# Editing an antibody Fv against bacterial arsenate reductase

Target, bacterial arsenate reductase: MLTVYGISNCDTIKKTLNWLKSNQMEFLFHDYKKQGVSRETIENWLSQTDWTTLVNKAGTTFKALSDEQKAAIVDSQSALELMLEKPSLIKRPVIENSGKIVKIGWKPEGL

Starting Fv (heavy chain H: and light chain L:, each numbered sequentially): VH: EVQLQQSGPELVKPGASVKVSCKASGYTINDSVIYWVKQNHGESLEWIAYILPPFDTSFYNQKFQGKATVTLDKSSSTAFMHLNSLTSEDSAVYYCARGKDSLDFWGQGTLVTVSA VL: QAVVTQESALTTSPGETVTLTCRSSTGAVMESNGVNWVQEKPDHLFSGLIGVSNKRAPGVPARFSGSLTGDKAVLTITGAQTEDEAIYFCALVYKNHRVFGGGTKLTVL

Predicted structure:
Amino acid sequence: MLTVYGISNCDTIKKTLNWLKSNQMEFLFHDYKKQGVSRETIENWLSQTDWTTLVNKAGTTFKALSDEQKAAIVDSQSALELMLEKPSLIKRPVIENSGKIVKIGWKPEGL
Amino acid sequence: EVQLQQSGPELVKPGASVKVSCKASGYTINDSVIYWVKQNHGESLEWIAYILPPFDTSFYNQKFQGKATVTLDKSSSTAFMHLNSLTSEDSAVYYCARGKDSLDFWGQGTLVTVSA
Amino acid sequence: QAVVTQESALTTSPGETVTLTCRSSTGAVMESNGVNWVQEKPDHLFSGLIGVSNKRAPGVPARFSGSLTGDKAVLTITGAQTEDEAIYFCALVYKNHRVFGGGTKLTVL
Repeated sequence: MLTVYGISNCDTIKKTLNWLKSNQMEFLFHDYKKQGVSRETIENWLSQTDWTTLVNKAGTTFKALSDEQKAAIVDSQSALELMLEKPSLIKRPVIENSGKIVKIGWKPEGL
Repeated sequence: EVQLQQSGPELVKPGASVKVSCKASGYTINDSVIYWVKQNHGESLEWIAYILPPFDTSFYNQKFQGKATVTLDKSSSTAFMHLNSLTSEDSAVYYCARGKDSLDFWGQGTLVTVSA
Repeated sequence: QAVVTQESALTTSPGETVTLTCRSSTGAVMESNGVNWVQEKPDHLFSGLIGVSNKRAPGVPARFSGSLTGDKAVLTITGAQTEDEAIYFCALVYKNHRVFGGGTKLTVL
């Protein structure tokens, strides 16, 4: 089962979901903003990839962090706690197939 | 006109590897799933794998996990399937196909023969 | 693992209506199974006929139609022609896995 994590009003997410629908792919959608994200989910991702791959440093949520907050993110544990508090820091989409990460972030080129 | 042009037949020995190509033309390769299918002895069809071009990712039939690796070169609009550690059970015709609402266009097939 | 079952062979005559069936070992064939019908003509010439929601692929003659009837997917050829002699495969989707039926060899005499 494919699961797409992100924020429903994001253009990249809209394009992702529309592509999947138009290609008859079955999936679940998880909205970070409406549902948050569980510790278990983030721990599962960190077992598969580095925390620097998950954190969206280019987004407004990261840029709005204080210098002290940015300096506190030094490992997977500190990144996990921040992503739990501010799910909008997580790159979008995160796409899973039955708990396995398939893709983290993408720009829909030519879409 | 949509076309999927596959590479020519392969005759190989057990334990060898082959790489089958599938060049797409007449459509935007990011618009559709690319499928790989095995036809055993001109009869049954088996699903091998599919590629989701916008996501640069592929999914495999568990039966072919470790046997097949599929890739896509977007600059040449060419999909590839690599089969490793070949045995006589891998002798078949292999197809690529395009699918959106339907599996509407297929390659001409690539015969792979594994002979001791 | 899901098994998809089709008639192994059928014989018809030009002008007759023939019905090919596609059954799932997991239960009734549903819209969510994304039924596809594919034709194989001699020399491994594959093309799509019917896709999701029983939509005909571009260029497919109107005599080909798909439906979900009872617990089965059905391909109907209304007014069969000699050129329709082929092998017909159905494919069903189970959580993004695709499973092909064994194919029905249609003879048109």

All structures and binding effects described here were computed, and none was measured.

## The first and second heavy-chain loops

For H:V33A + H:L52F, predicted affinity fell below that of the starting design, which stayed the best so far. H:Val33 in CDR-H1 had rested against Trp19 and Asn23 of a target helix, with a backbone hydrogen bond to Asn23. H:Leu52 in CDR-H2 had also touched target Trp19. The variant could not be placed reliably on the target. A cavity left by alanine or crowding by phenylalanine could have been responsible, but the edits were not tested separately.

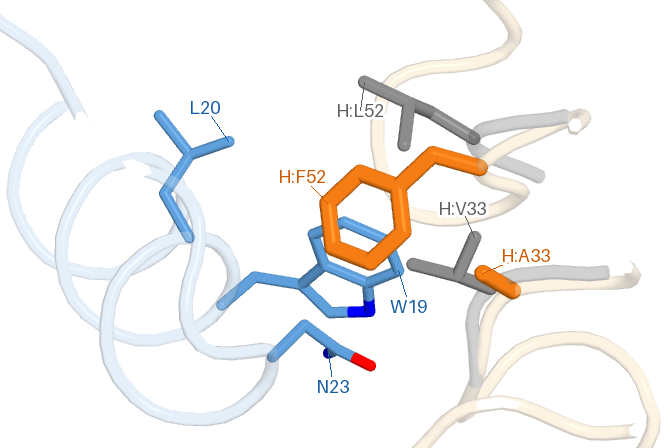
H:V33A + H:L52F laid onto the earlier pose, with old side chains in gray, new ones in orange, and target Trp19, Leu20 and Asn23 in blue. Throughout, dashed lines are the polar contacts of just the one model drawn; some don't hold up in repeat predictions, and the text doesn't count them.

With H:I29F + L:S32K, the predicted binding verdict was favorable, and both edits were carried forward. Neither position, in CDR-H1 and CDR-L1 respectively, held a lasting contact with the target before or after, and the salt bridge from H:Asp56 to target Lys103 disappeared. The contacts did not explain the gain, and neither edit could be credited alone.

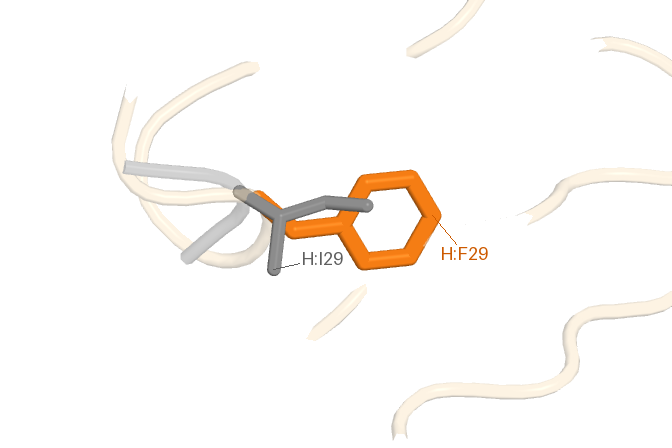
H:I29F, with no target residue near enough to be drawn.

H:D31S loosened the modelled grip relative to the best design so far and was dropped. The backbone of H:Asp31 had hydrogen-bonded to target Asn23, whereas that of serine bonded to Trp19. H:Pro53 lost target Trp19, and H:Phe55 traded target Thr16 for Val102 and Lys103. A new backbone bond from H:Lys100 to target Gln24 evidently did not compensate.

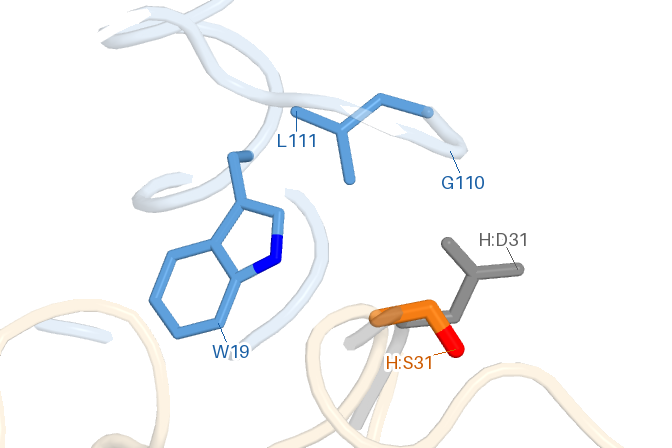
H:D31S with target Trp19, Gly110 and Leu111.

H:D31T lowered predicted affinity and was not kept. Threonine only grazed target Trp19 and Glu109, and the bond to Asn23 was gone. H:Asn30 lost its backbone bond to target Trp19, while H:Pro53 and H:Phe55 again let go of target Trp19 and Thr16, respectively. Since both small hydroxyl residues disturbed the same neighbors, aspartate may have helped seat the two loops along the helix.

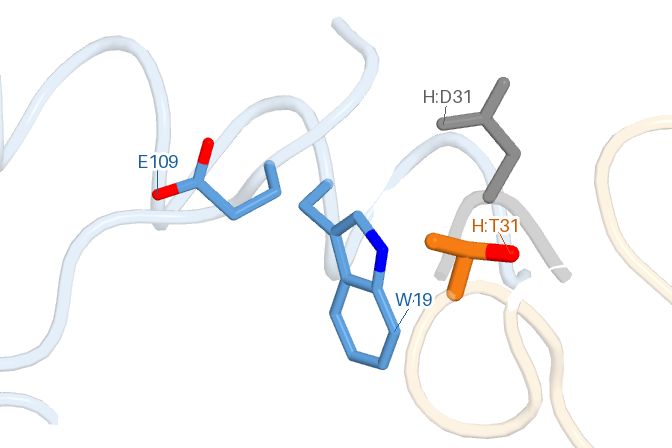
H:D31T with target Trp19 and Glu109.

## CDR-H2 and the target's helix and strands

The computed verdict on H:T57L was favorable, making this variant the best design so far. Like threonine, leucine at this CDR-H2 position lay against Val102 in a target strand. H:Phe55 gained a backbone hydrogen bond to target Lys103, and H:Lys100 gained contact with target Asn23. A larger, wholly nonpolar side chain probably suited the valine better and may have settled the loop against the strand.

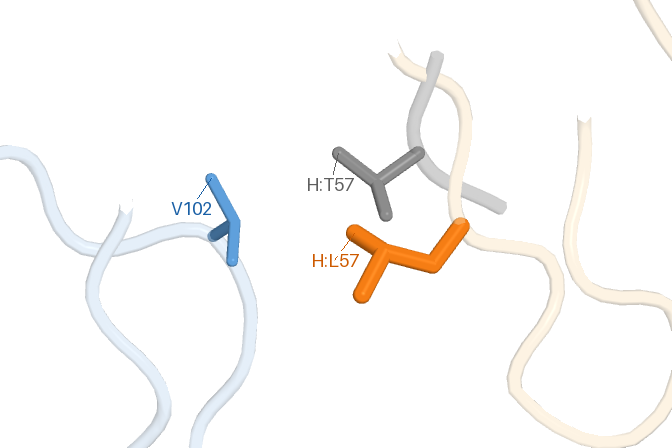
H:T57L with target Val102.

H:F55Y loosened the predicted grip sharply and was discarded. H:Phe55 had touched target Thr16, Trp19, Trp106 and Pro108, with its backbone bonded to Lys103. Tyrosine kept the threonine and tryptophans but lost the proline and the bond, while H:Lys100 gained a hydrogen bond to target Ser22. The added hydroxyl may have been too bulky or too polar for this largely hydrophobic site.

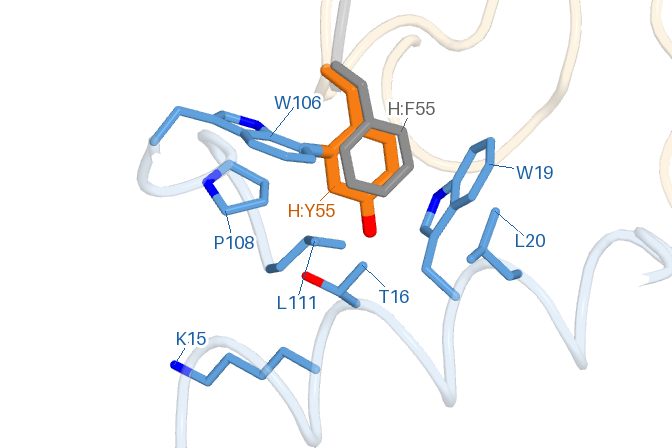
H:F55Y with nearby target residues, including Thr16, Trp19, Trp106 and Pro108.

With H:F55I, predicted affinity fell far below the best design so far, which stayed in place. Isoleucine touched only target Lys103, abandoning the site between the tryptophans. H:Asn30 and H:Asp31 lost their bonds to target Glu109 and Asn23, and H:Phe59 left target Asn97, although L:Arg98 gained a bond to the target's Asn23 backbone. Hydrophobicity alone seemed insufficient without the reach and flat face of a ring.

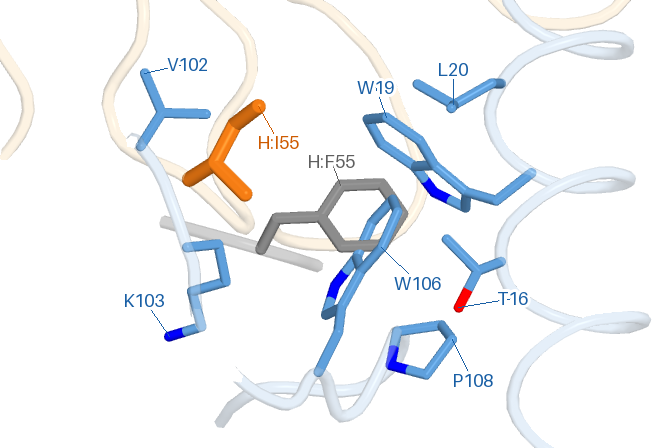
H:F55I with nearby target residues, including Trp19, Lys103 and Trp106.

For H:S32E + H:L52I, the modelled verdict was strongly unfavorable, and neither edit was kept. H:Ser32 had brushed target Trp19 and Asn23, while H:Leu52 had sat against target Trp19 and Met25. No dependable binding arrangement emerged for the variant. Either a long charged side chain in a tight space or branching close to the backbone at position 52 might have spoiled the fit.

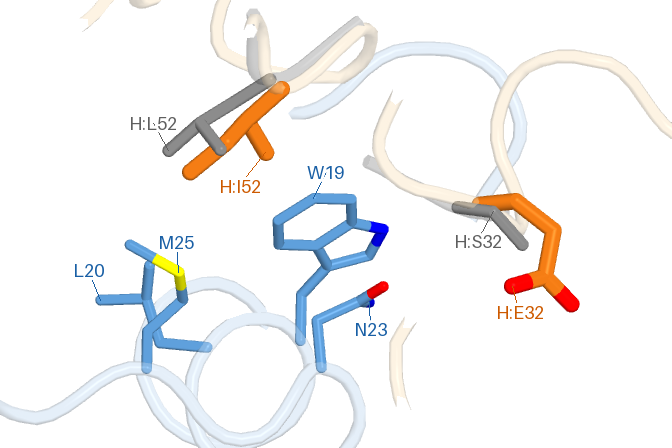
H:S32E + H:L52I laid onto the earlier pose, with target Trp19, Leu20, Asn23 and Met25.

H:D56R loosened the computed grip and was set aside. H:Asp56 had by then only a faint contact with target Lys103, and arginine made no persistent contact with the target. Reversing the charge near a lysine plausibly replaced mild attraction with repulsion, even without a stable salt bridge to break.

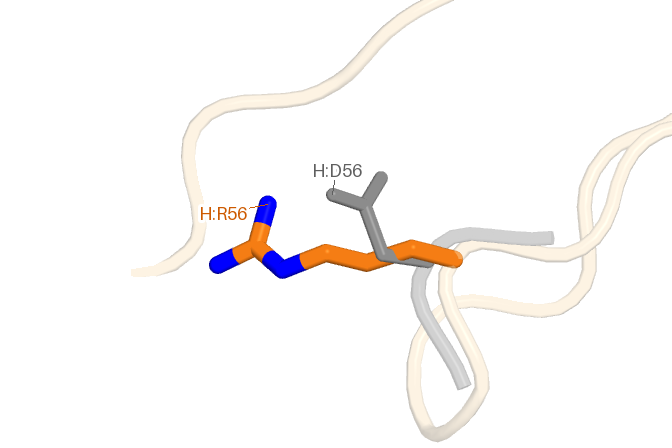
H:D56R, with the old binder laid onto the new pose and no target residue near enough to be drawn.

H:Y50L left predicted affinity about unchanged, so the best design so far kept its tyrosine. Both side chains lay against target Met25, suggesting that a nonpolar surface was enough there. H:Asn30 and H:Asp31 lost their bonds to target Glu109 and Asn23, and H:Val33 left target Trp19. New contacts may have offset this: H:Phe55 reached target Val102, H:Phe59 reached target Met25, and L:Lys95 reached target Glu26.

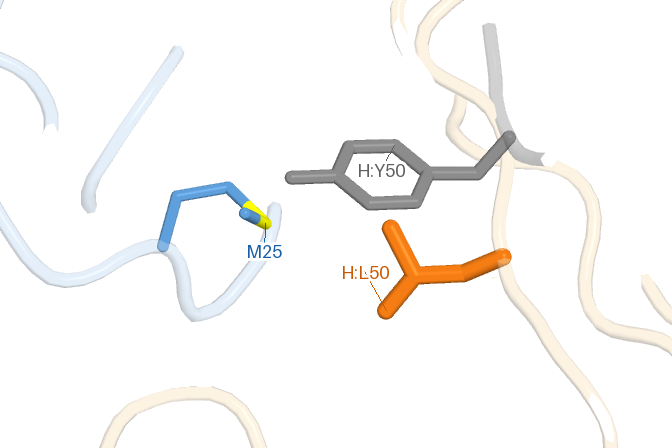
H:Y50L with target Met25.

The predicted verdict on H:F59W was strongly unfavorable, and the edit was dropped. H:Phe59 had rested on Leu2 and Asn97 in the target's strands. With tryptophan, the position of the Fv on the target became uncertain. The larger ring system may not have fitted where a single ring had.

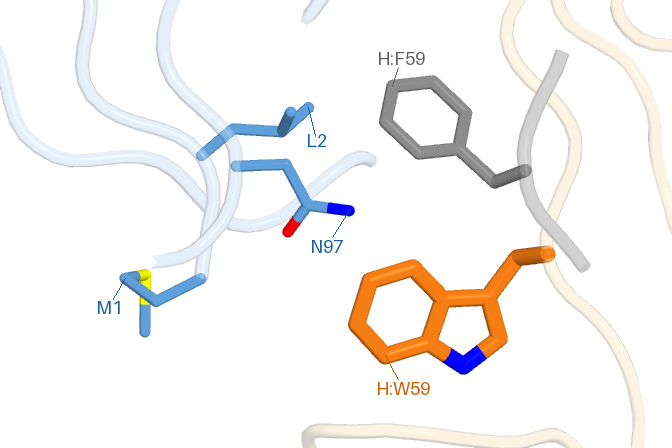
H:F59W with target Met1, Leu2 and Asn97.

H:P53L neither tightened nor loosened the modelled grip appreciably and was not adopted. Proline had touched target Trp19, but leucine found no lasting partner, and the Fv shifted. The hydrogen bonds of H:Asn30 to target Trp19 and Glu109, and of H:Asp31 to target Asn23, disappeared. Backbone bonds formed instead from H:Asp31 to target Trp19 and from H:Pro54 to target Lys103, apparently giving a comparable fit.

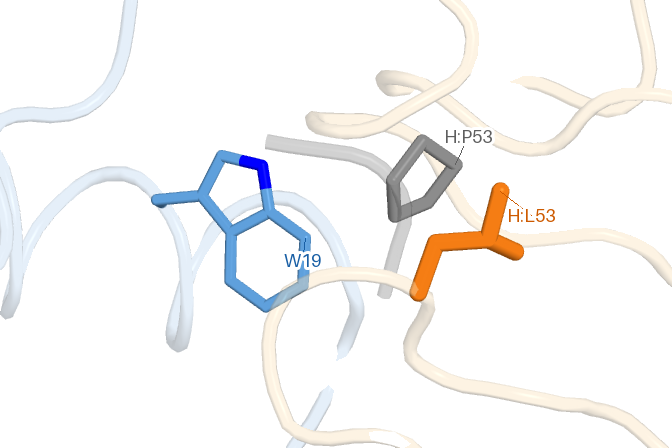
H:P53L with target Trp19.

For H:P54Y, predicted affinity dropped steeply, and the best design so far was unchanged. H:Pro54 had nestled against target Trp19 and Leu111, and the variant yielded no trustworthy complex. Tyrosine both added bulk and removed proline's backbone constraint, either of which could have displaced the neighboring H:Phe55.

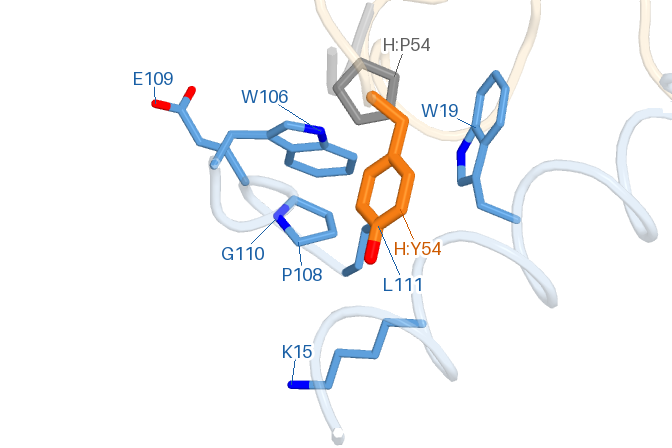
H:P54Y laid onto the earlier pose, with nearby target residues including Trp19, Trp106 and Leu111.

## Around target Trp19, Met25 and Glu26

The computed verdict on H:N30Y + L:N96R was strongly unfavorable, and both edits were discarded. H:Tyr30 kept the backbone bond to target Trp19, but merely leaned on Glu109 where asparagine had hydrogen-bonded to its backbone. In CDR-L3, L:Asn96 had touched target Met25 and Glu26 and bonded to the Glu26 backbone. Arginine only skimmed target Met1 and Glu26, forming no salt bridge. H:Phe59 and H:Lys100 also lost target Asn97 and Asn23, respectively. Short amides may have suited these exposed backbone groups better, though the loss could not be assigned to either edit.

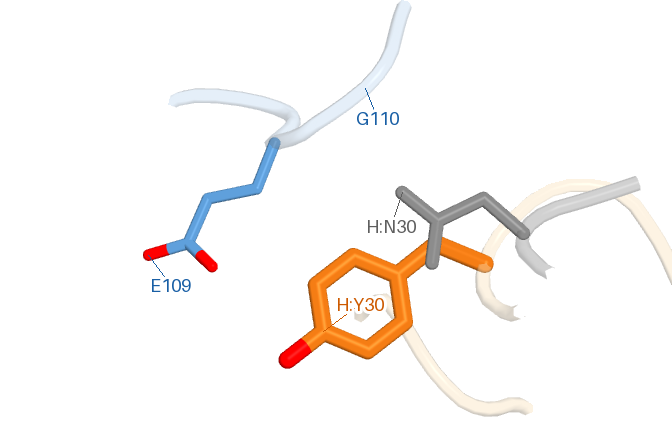
H:N30Y with target Glu109 and Gly110.

H:L52M tightened the predicted grip, and this variant became the best design so far. Methionine kept leucine's contacts with target Trp19 and Met25 and also reached Leu20, while H:Val33 gained target Met25. A longer, flexible, unbranched side chain probably filled this hydrophobic patch more completely. That reading fitted the earlier losses with phenylalanine and isoleucine here, although each had come with a second edit.

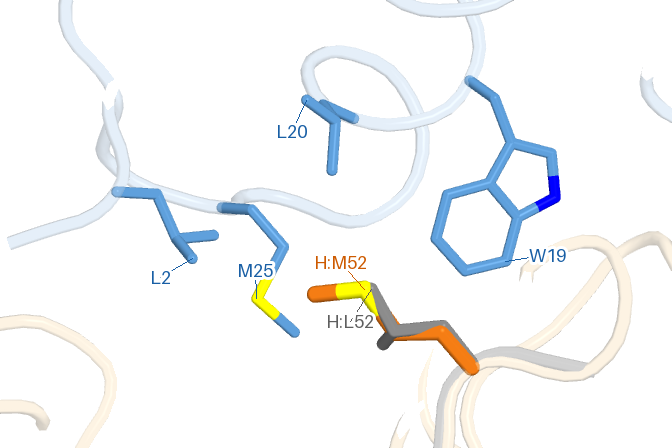
H:L52M with target Leu2, Trp19, Leu20 and Met25.

With H:F55D, predicted affinity fell far below the best design so far, and the edit was dropped. Phenylalanine had lain against target Thr16, Trp19 and Trp106, its backbone bonded to Lys103, whereas the variant had no reliable placement. Aspartate removed the ring and brought a charge to a site where burying it would be costly. Together with tyrosine and isoleucine, it suggested that both shape and nonpolar character mattered.

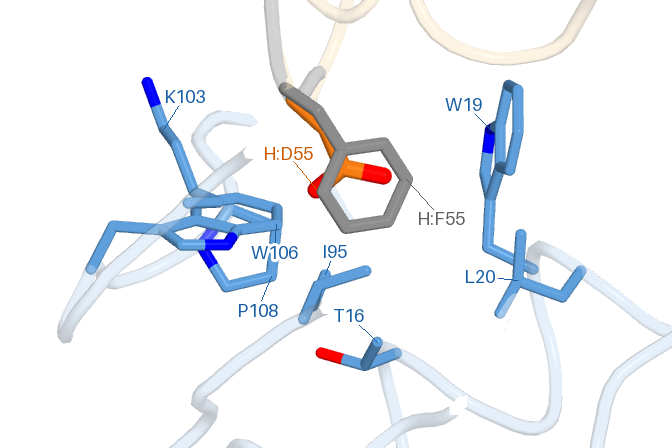
H:F55D laid onto the earlier pose, with nearby target residues including Thr16, Trp19, Lys103 and Trp106.

## The light-chain loops

The modelled verdict on L:V93P was neutral, and the edit was not carried forward. Neither valine nor proline at this CDR-L3 position engaged the target consistently. H:Val33 lost its packing against target Trp19 and Asn23, and H:Asp101 lost its hydrogen bond to target Gln24. The contacts did not show why these losses cost so little.

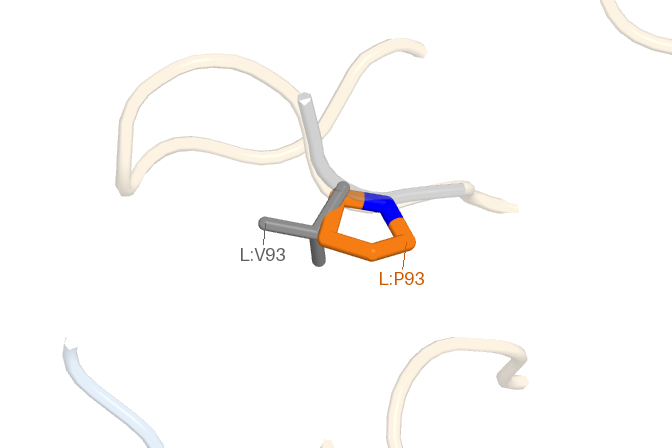
L:V93P, with no target residue near enough to be drawn.

L:N33L left the predicted grip much as it was and was not kept. This CDR-L1 position had no regular target contact with either side chain. H:Asp101 exchanged its hydrogen bond to target Gln24 for simple packing, H:Met52 left target Met25, and H:Lys100 left target Ser22. L:Lys95 gained contact with target Met1 and a backbone bond to Glu26, perhaps balancing the losses.

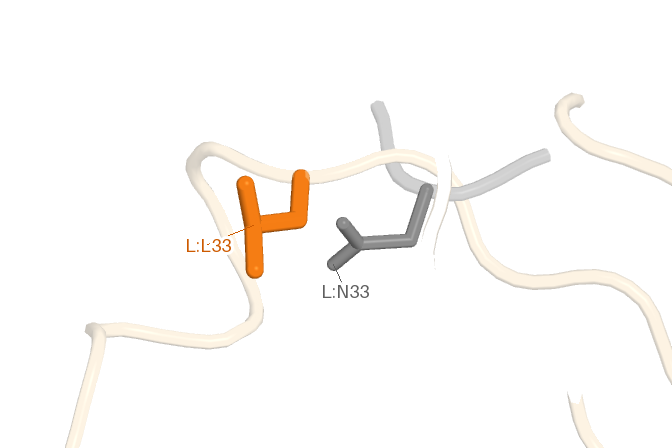
L:N33L, with no target residue near enough to be drawn.

## What the predictions favor on this target

The best design overall carried H:I29F + H:L52M + H:T57L + L:S32K. It was predicted to bind far better than the starting design, with moderate confidence in the modelled interface.

Final Fv: VH: EVQLQQSGPELVKPGASVKVSCKASGYTFNDSVIYWVKQNHGESLEWIAYIMPPFDLSFYNQKFQGKATVTLDKSSSTAFMHLNSLTSEDSAVYYCARGKDSLDFWGQGTLVTVSA VL: QAVVTQESALTTSPGETVTLTCRSSTGAVMEKNGVNWVQEKPDHLFSGLIGVSNKRAPGVPARFSGSLTGDKAVLTITGAQTEDEAIYFCALVYKNHRVFGGGTKLTVL

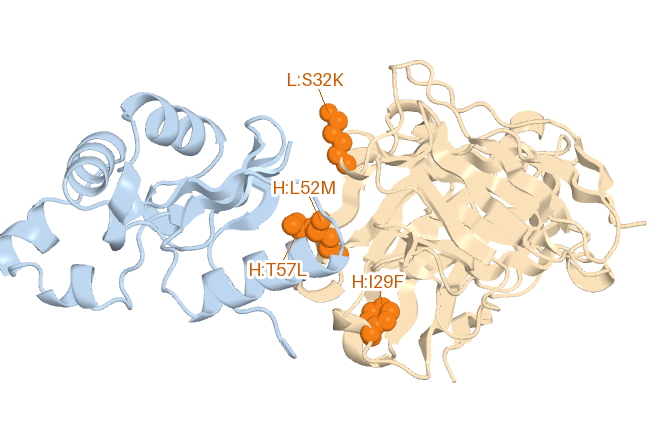
The final complex, with the target in pale blue, the binder in pale orange, and side chains that differ from the start as orange spheres.

The predictions favored a closely fitted nonpolar CDR-H2 over the surface around target Trp19. That meant phenylalanine at H:55 against target Thr16, Trp19 and Trp106, compact proline at H:54 by target Leu111, and flexible methionine at H:52 across target Trp19, Leu20 and Met25. Along the target's strands, they favored leucine at H:57 against Val102 and Lys103, and phenylalanine at H:59 against Leu2 and Asn97.

Around that core, aspartate was preferred at H:31 and H:56. H:Asn30, H:Ser32, H:Val33 and L:Asn96 appeared worth keeping, though they were changed only in paired edits. H:Phe29 and L:Lys32 helped as a pair without lasting target contacts. H:50, H:53, L:33 and L:93 tolerated the replacements tried, and several hydrogen bonds at the rim could be traded with little predicted effect.

The predictions argued against tyrosine, isoleucine or aspartate at H:55, bulkier side chains at H:54 and H:59, small hydroxyl residues at H:31, and a positive charge at H:56 near target Lys103.